An antibody Fv against a DUF1364 domain-containing protein

The starting design is an antibody Fv that sits mainly on loops, and partly on helices, of a DUF1364 domain-containing protein from Pseudomonadota. Every structure and outcome here reflects a computed view of the interface, not a laboratory measurement.

Target: MAKIVCKKARNSARGEDCTFNILEVCNFNSETTVLCHLPDGAKGMGMKSCDLTSAAYGCSSCHDVVDGRVYDDKYQEHSEWYMRRAQTRTLRRMIVIGVVKFG

Starting design: VH: QVQLVQSGAEVKKPGASVKVSCKASGYTHTLDSANWMRQAPGQGLEWMGWIVAHGGTTTYADKFQGRVTFTLDTSISTAYMELSRLRSDDTAVYYCARWSDNENYYLLYWGQGTLVTVSS VL: DVVMTQSPLSLPVTLGQPASISCRSSQSLLSGNGDNRLHWYLQKPGQSPQLLIYLASNRESGVPDRFSGSGSGTDFTLKISRVEAEDVGVYYCMQNLGRYITFGQGTKLEIK

A model of the two together, with the target as the first chain:
Amino acid sequence: MAKIVCKKARNSARGEDCTFNILEVCNFNSETTVLCHLPDGAKGMGMKSCDLTSAAYGCSSCHDVVDGRVYDDKYQEHSEWYMRRAQTRTLRRMIVIGVVKFG
Amino acid sequence: QVQLVQSGAEVKKPGASVKVSCKASGYTHTLDSANWMRQAPGQGLEWMGWIVAHGGTTTYADKFQGRVTFTLDTSISTAYMELSRLRSDDTAVYYCARWSDNENYYLLYWGQGTLVTVSS
Amino acid sequence: DVVMTQSPLSLPVTLGQPASISCRSSQSLLSGNGDNRLHWYLQKPGQSPQLLIYLASNRESGVPDRFSGSGSGTDFTLKISRVEAEDVGVYYCMQNLGRYITFGQGTKLEIK
């Protein structure tokens, strides 16, 4: 299955709001926002990391936590909730700003 | 029953420094961030800035840049605000506050306030 | 910087009557996530501020339903359908669109 990768989507992240907003982790600095890959250990499938369908806008602090470089007990307790919200928020935002289109 | 308990009132002379503590209790998470506000007598709320534990990242309101330092000791769930080179117009009640439970959208939990009086 | 302007700054109200407070921001508070980053607080005499309304229109748990918030973008309103004695205090709007927070000047509500 072909990886859905979009250079326009990766380049769109700087300046966007963080979509994770992890409690007491998010720095609200939109200049640090990148397109973060979402770990998907539950699905183990043909989608690879960095695929657009498995990505979210994240600030530098949230990105570190989601990637496992920094431990955060609040995120560990609610990780699926944070990831699901971030994925949904990012897709909706990408549609609004024209990075993703239907039709 | 989450609580933020601040250190007691302080009286300082101009030119001195003050350090206010804010200890979190009654919840299962460490205190990983804090916002600081102040309120001069008869005046409105003024945001001073905030700190997040990750990377020691701070954001200071421009007015306080260079005079205020925020620190966190996550092992004891305590935030600190230190304001230096005090002037008489720094007399105010200082508040710490924490974000809501699941998102950093609004300040839900507030400390009781710490009166700092600066007089000659 | 986002400037928050409240009106009125002083609001004497007869007990049992409605009250309305306006908050205007210098720029839109609608975030990229689709939320209006505008919140309302009440500071009762001698107390810390308490949250009433978050994200423009959502009542915080335990807040009476006589309080409601509305608005979007730059113009927001807090309404009290029937003012009670316990509603006395100073009301603040607050924005947190980015990493900087600003408060409105405050509206002091008093019973006449």

Numbering is sequential along each chain. Binder residues are marked VH or VL, and unmarked residues belong to the target.

VH D32, VH S33 and VH R98 gather around target E24, while CDR-H2 lies against V25, N27, F28 and V70. In CDR-H3, VH E103 reaches W81 and R85. CDR-L1 meets D17, C18 and R89, and CDR-L3 touches F28. Each step makes one substitution in the reference, the best design so far, and is judged against it.

1. With VH R98K, the binder is predicted to bind the target much more readily. This CDR-H3 arginine presses against target E24 and forms a salt bridge with it; lysine keeps only the bridge. Elsewhere, VH E103 gains packing and a hydrogen bond with Y82, and VH D32 no longer sits close to the like-charged E24. The slimmer side chain may let the surrounding loops settle better. This variant becomes the reference.

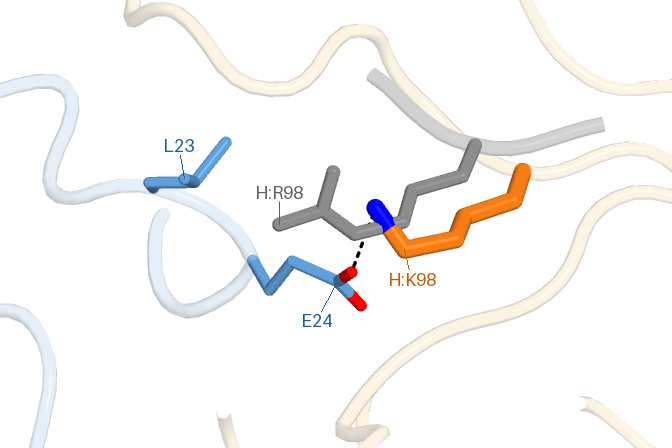
VH R98K beside target L23 and E24, with the old side chain gray, the new one orange and target residues blue. These views use one predicted model apiece and draw its polar contacts as dashes; the text counts only contacts that most of the models share.

2. The predicted effect of VL G32Y on binding is strongly negative. The CDR-L1 glycine hydrogen-bonds through its backbone to target D17, whereas the tyrosine variant cannot be placed reliably. A bulky ring may not fit this turn, but there are no dependable contacts to confirm that. The reference stands.

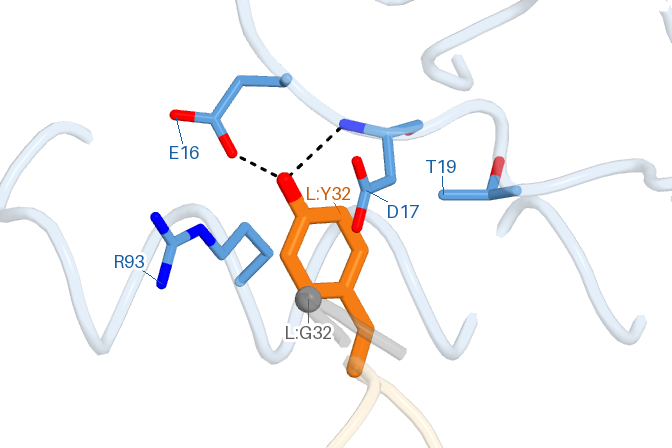
VL G32Y with target E16, D17, T19 and R93.

3. Swapping in VH Y27A is expected to leave a weaker binder. In the reference, this CDR-H1 tyrosine hydrogen-bonds to target E24, while alanine makes no lasting contact. The cost could come from the lost bond or from poorer support of the loop by so small a side chain. Tyrosine stays.

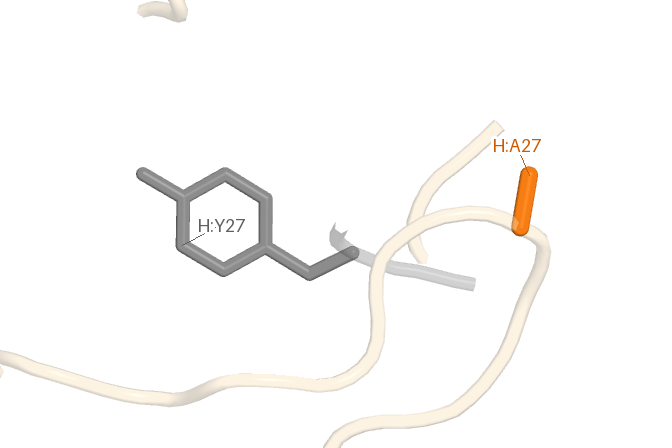
VH Y27A, with the old binder laid onto the new pose and no target residue near enough to draw.

4. Carrying VH S33Y, the binder is predicted to bind far less readily. The CDR-H1 serine holds target E24 through backbone and side-chain hydrogen bonds. Tyrosine merely leans on E24 and bonds to the backbone of C26 instead. That seems a poor trade, since a carboxylate at an interface needs well-placed donors to replace the water it sheds. Serine is kept.

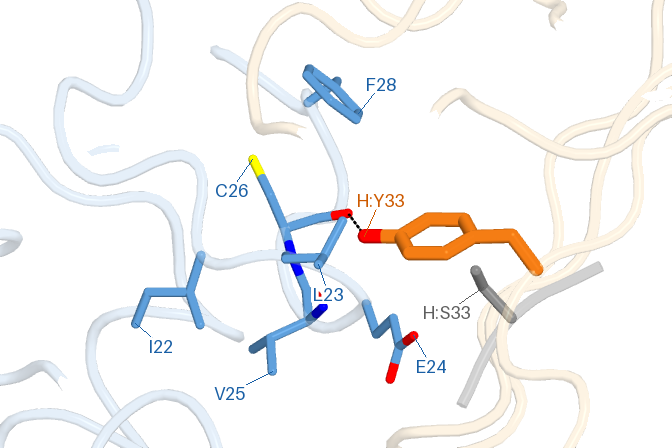
VH S33Y among target I22, L23, E24, V25, C26 and F28.

5. The computed effect of VL R99M on binding is negative. At this CDR-L3 position, arginine and methionine both rest against target F28 and N29, so the contacts do not explain the loss. Arginine's charge or polar tip may contribute something that a neutral chain cannot. The reference is unchanged.

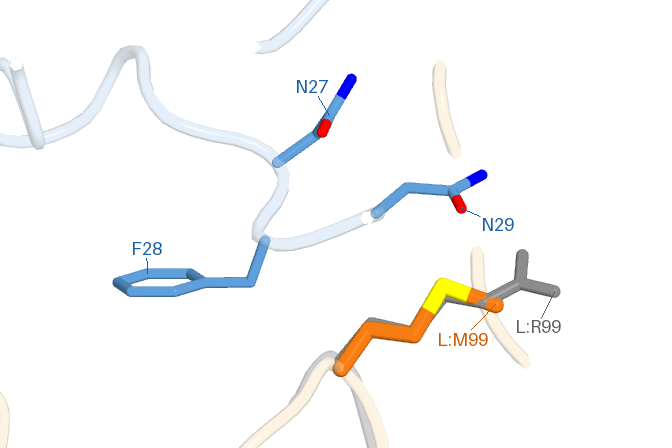
VL R99M next to target N27, F28 and N29.

6. Introducing VH S33R is expected to give a much weaker binder. Where serine hydrogen-bonds to target E24, arginine yields no trustworthy binding arrangement, despite a charge that complements glutamate. Taken with the tyrosine result, this suggests that the site has room only for a small residue. Serine again stays.

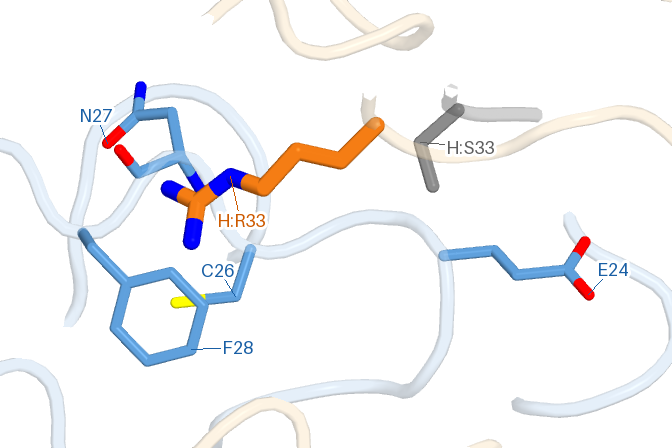
VH S33R with target E24, C26, N27 and F28.

7. With VH D32K, the modelled binder engages the target more readily. The CDR-H1 aspartate pairs with target K74 but lies near the like-charged D72. Lysine gives up that pairing, forms salt bridges with D72 and D73, and lies along E24. The patch is mostly acidic, which probably explains why a positive charge suits it better. This variant becomes the reference.

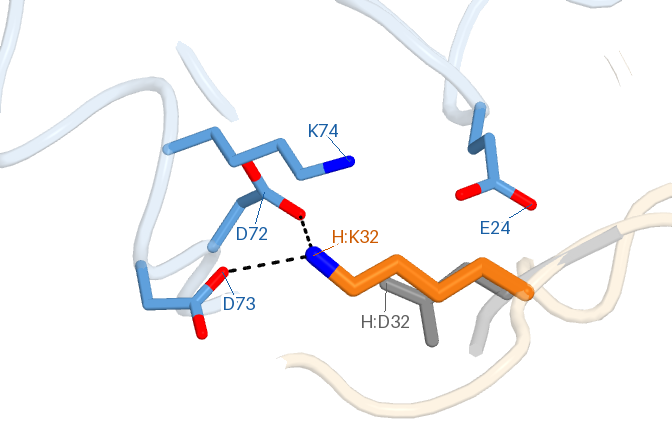
VH D32K beside target E24, D72, D73 and K74.

8. The predicted effect of VH H29Y on binding is neutral. The CDR-H1 histidine hydrogen-bonds to target D73. Tyrosine instead spreads over D73, K74 and E77 and hydrogen-bonds to E77 and H78. The backbone of VH T30 picks up D73, while VH K98 and VH W99 close against E24. The broader footprint brings no clear benefit, for reasons the contacts do not reveal, and histidine stays.

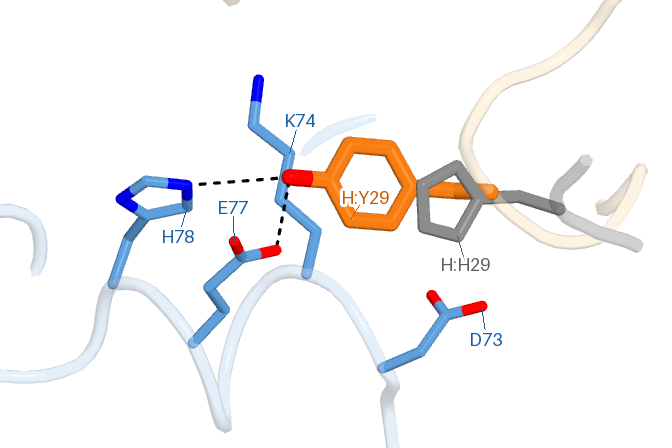
VH H29Y with target D73, K74, E77 and H78.

9. Swapping in VH K98F is expected to leave about as good a binder. The salt bridge to target E24 disappears, and phenylalanine finds no stable partner on the target. VH H29, however, turns from D73 to touch and hydrogen-bond with E24, which may compensate. The bridge appears dispensable in this setting, so the gain in step 1 may owe more to removing arginine than to adding lysine. The reference keeps lysine.

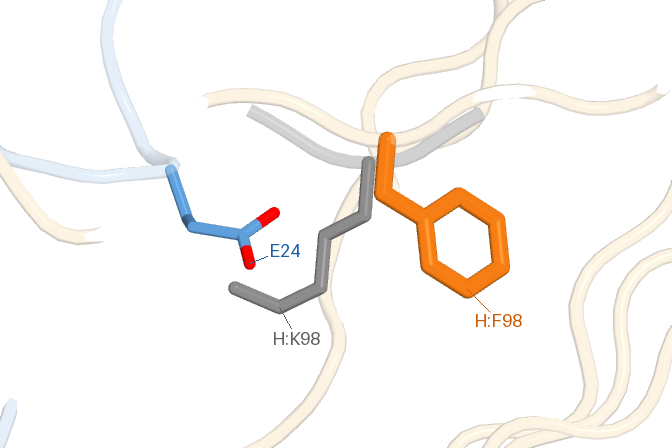
VH K98F and target E24.

10. With VH V52L, the binder is predicted to bind more readily. Valine in CDR-H2 touches only target V25, whereas leucine also reaches E24 and N27. VH W99 comes to rest against E24 as well. The slightly longer hydrophobic side chain plausibly fills space along this target loop. This variant becomes the reference.

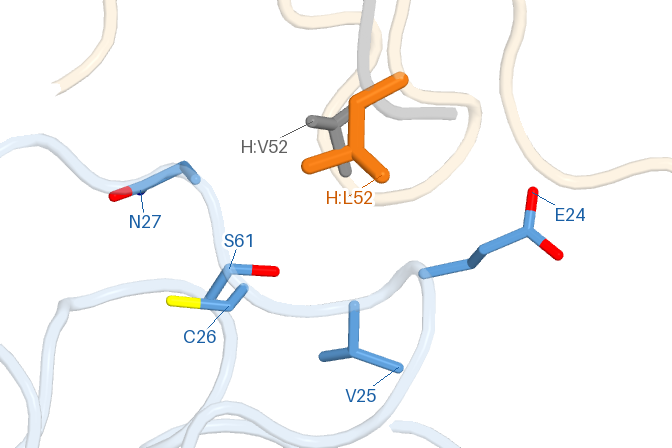
VH V52L among target E24, V25, C26, N27 and S61.

11. The computed effect of VH Y27N on binding is neutral. Asparagine loses the hydrogen bond to target E24 and has no persistent contact, just like alanine in step 3. That bond alone therefore cannot account for both results. Asparagine may support the loop better than alanine, or the substitutions adopted since may make tyrosine less important. Tyrosine is retained.

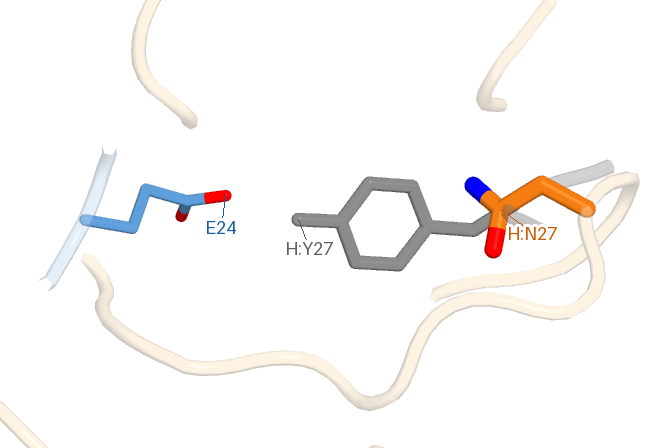
VH Y27N and target E24.

12. Putting VH H29Y into the current reference is expected to leave an equally good binder. Tyrosine exchanges histidine's hydrogen bond to target D73 for one to E77 and lies against D73 and K74. The VH T30 backbone again bonds to D73, and VH K98 and VH Y105 gain packing against E24 as VH L52 loses it. These shifts seem to cancel, and the substitution is not carried forward.

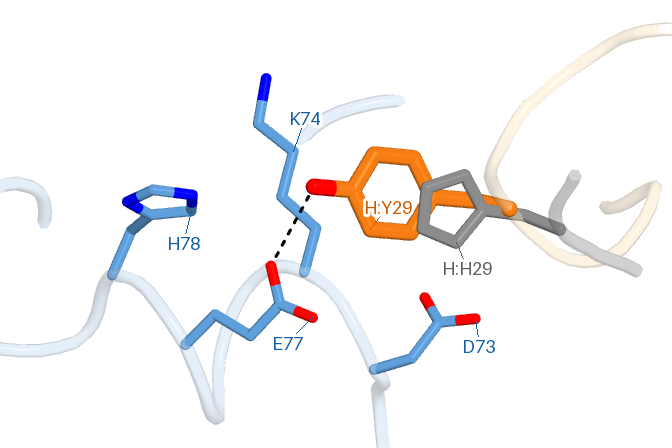
VH H29Y beside target D73, K74, E77 and H78.

13. Carrying VL G32Q, the binder is predicted to bind much as before. Glycine's backbone bond to target D17 gives way to a bond from glutamine to the D17 backbone, with packing against D17 and R93. The backbone of VH D101 also bonds to K74. Glycine is thus not required, and a flexible polar chain may adapt where a rigid ring cannot. The reference stands.

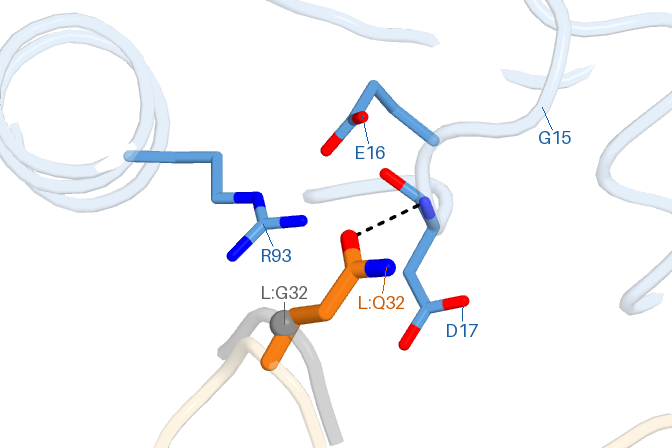
VL G32Q with target G15, E16, D17 and R93.

14. The modelled effect of VH H54V on binding is neutral. The CDR-H2 histidine rests on target V70; valine keeps that contact and adds V25 and S61. Modest packing from either side chain appears sufficient here. Histidine stays.

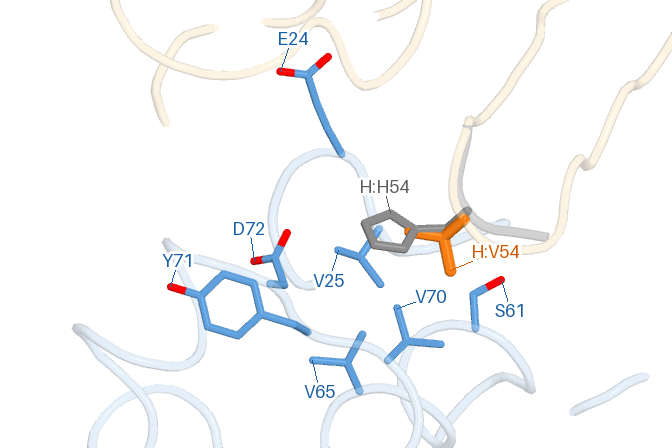
VH H54V among target residues including V25, S61, V65 and V70.

15. Swapping in VL N33D is expected to leave a weaker binder. The CDR-L1 asparagine hydrogen-bonds to target N21 and the backbone of C18, and lies against R89. Aspartate forms a salt bridge with R89 but loses those bonds, and VL G32 lets go of D17. Unlike an amide, a carboxylate cannot donate hydrogen bonds, and the new charge pair apparently does not repay the loss. Asparagine is kept.

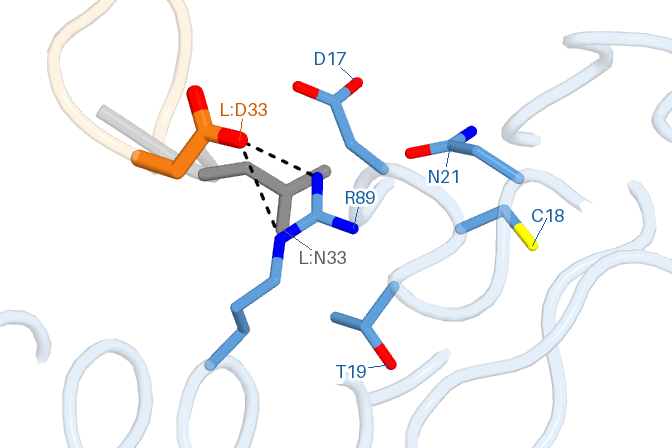
VL N33D with target D17, C18, T19, N21 and R89.

16. With VH W50N, the binder is predicted to bind about as readily as before. The CDR-H2 tryptophan covers target N27 and F28, while asparagine makes no consistent contact. VH L52 also slips off E24 and V25, although VH S33 gains packing against E24. The contacts do not explain why so much lost packing costs so little. The reference is unchanged.

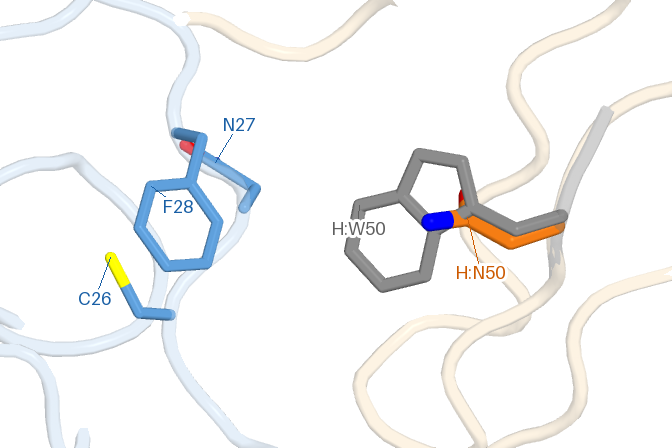
VH W50N beside target C26, N27 and F28.

The best design in the series is the reference from step 10, VH D32K+V52L+R98K. It is predicted to bind far better than the starting design, and its interface is modelled with confidence.

Final design: VH: QVQLVQSGAEVKKPGASVKVSCKASGYTHTLKSANWMRQAPGQGLEWMGWILAHGGTTTYADKFQGRVTFTLDTSISTAYMELSRLRSDDTAVYYCAKWSDNENYYLLYWGQGTLVTVSS VL: DVVMTQSPLSLPVTLGQPASISCRSSQSLLSGNGDNRLHWYLQKPGQSPQLLIYLASNRESGVPDRFSGSGSGTDFTLKISRVEAEDVGVYYCMQNLGRYITFGQGTKLEIK

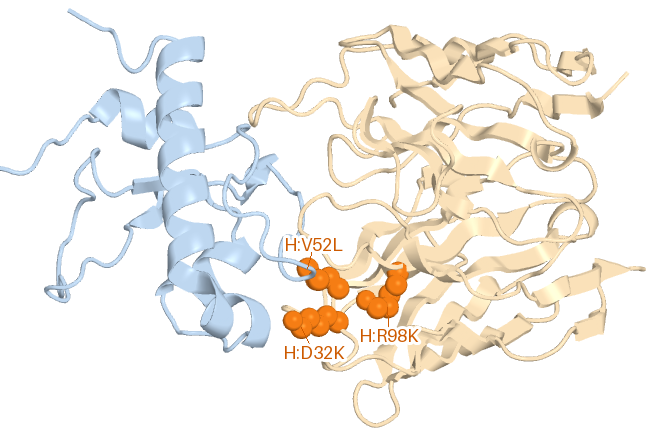
The whole final complex, with the target pale blue, the binder pale orange and the side chains that differ from the start as orange spheres.

The predictions favor a binder built around target E24 and its loop from N21 to N29. They prefer a small hydrogen-bonding serine at VH 33, a positive side chain at VH 32 facing D72 and D73, and leucine over valine at VH 52, along V25 and N27. At VH 98, lysine is much preferred to arginine, though phenylalanine does about as well once VH K32 is present. On VL, they favor an amide at position 33 for C18 and N21, and arginine over methionine at position 99. VH E103, VH Y105 and VL D35 also contact the target in the final design, but their preferences are untested.

The predictions argue against bulky residues at VH 33, tyrosine at VL 32, aspartate at VH 32 or VL 33, and alanine at VH 27. They leave room for VH Y27N, VH H29Y, VH W50N, VH H54V and VL G32Q, each tried singly. Overall, they reward matching the local charge and fitting the available space more reliably than adding contacts.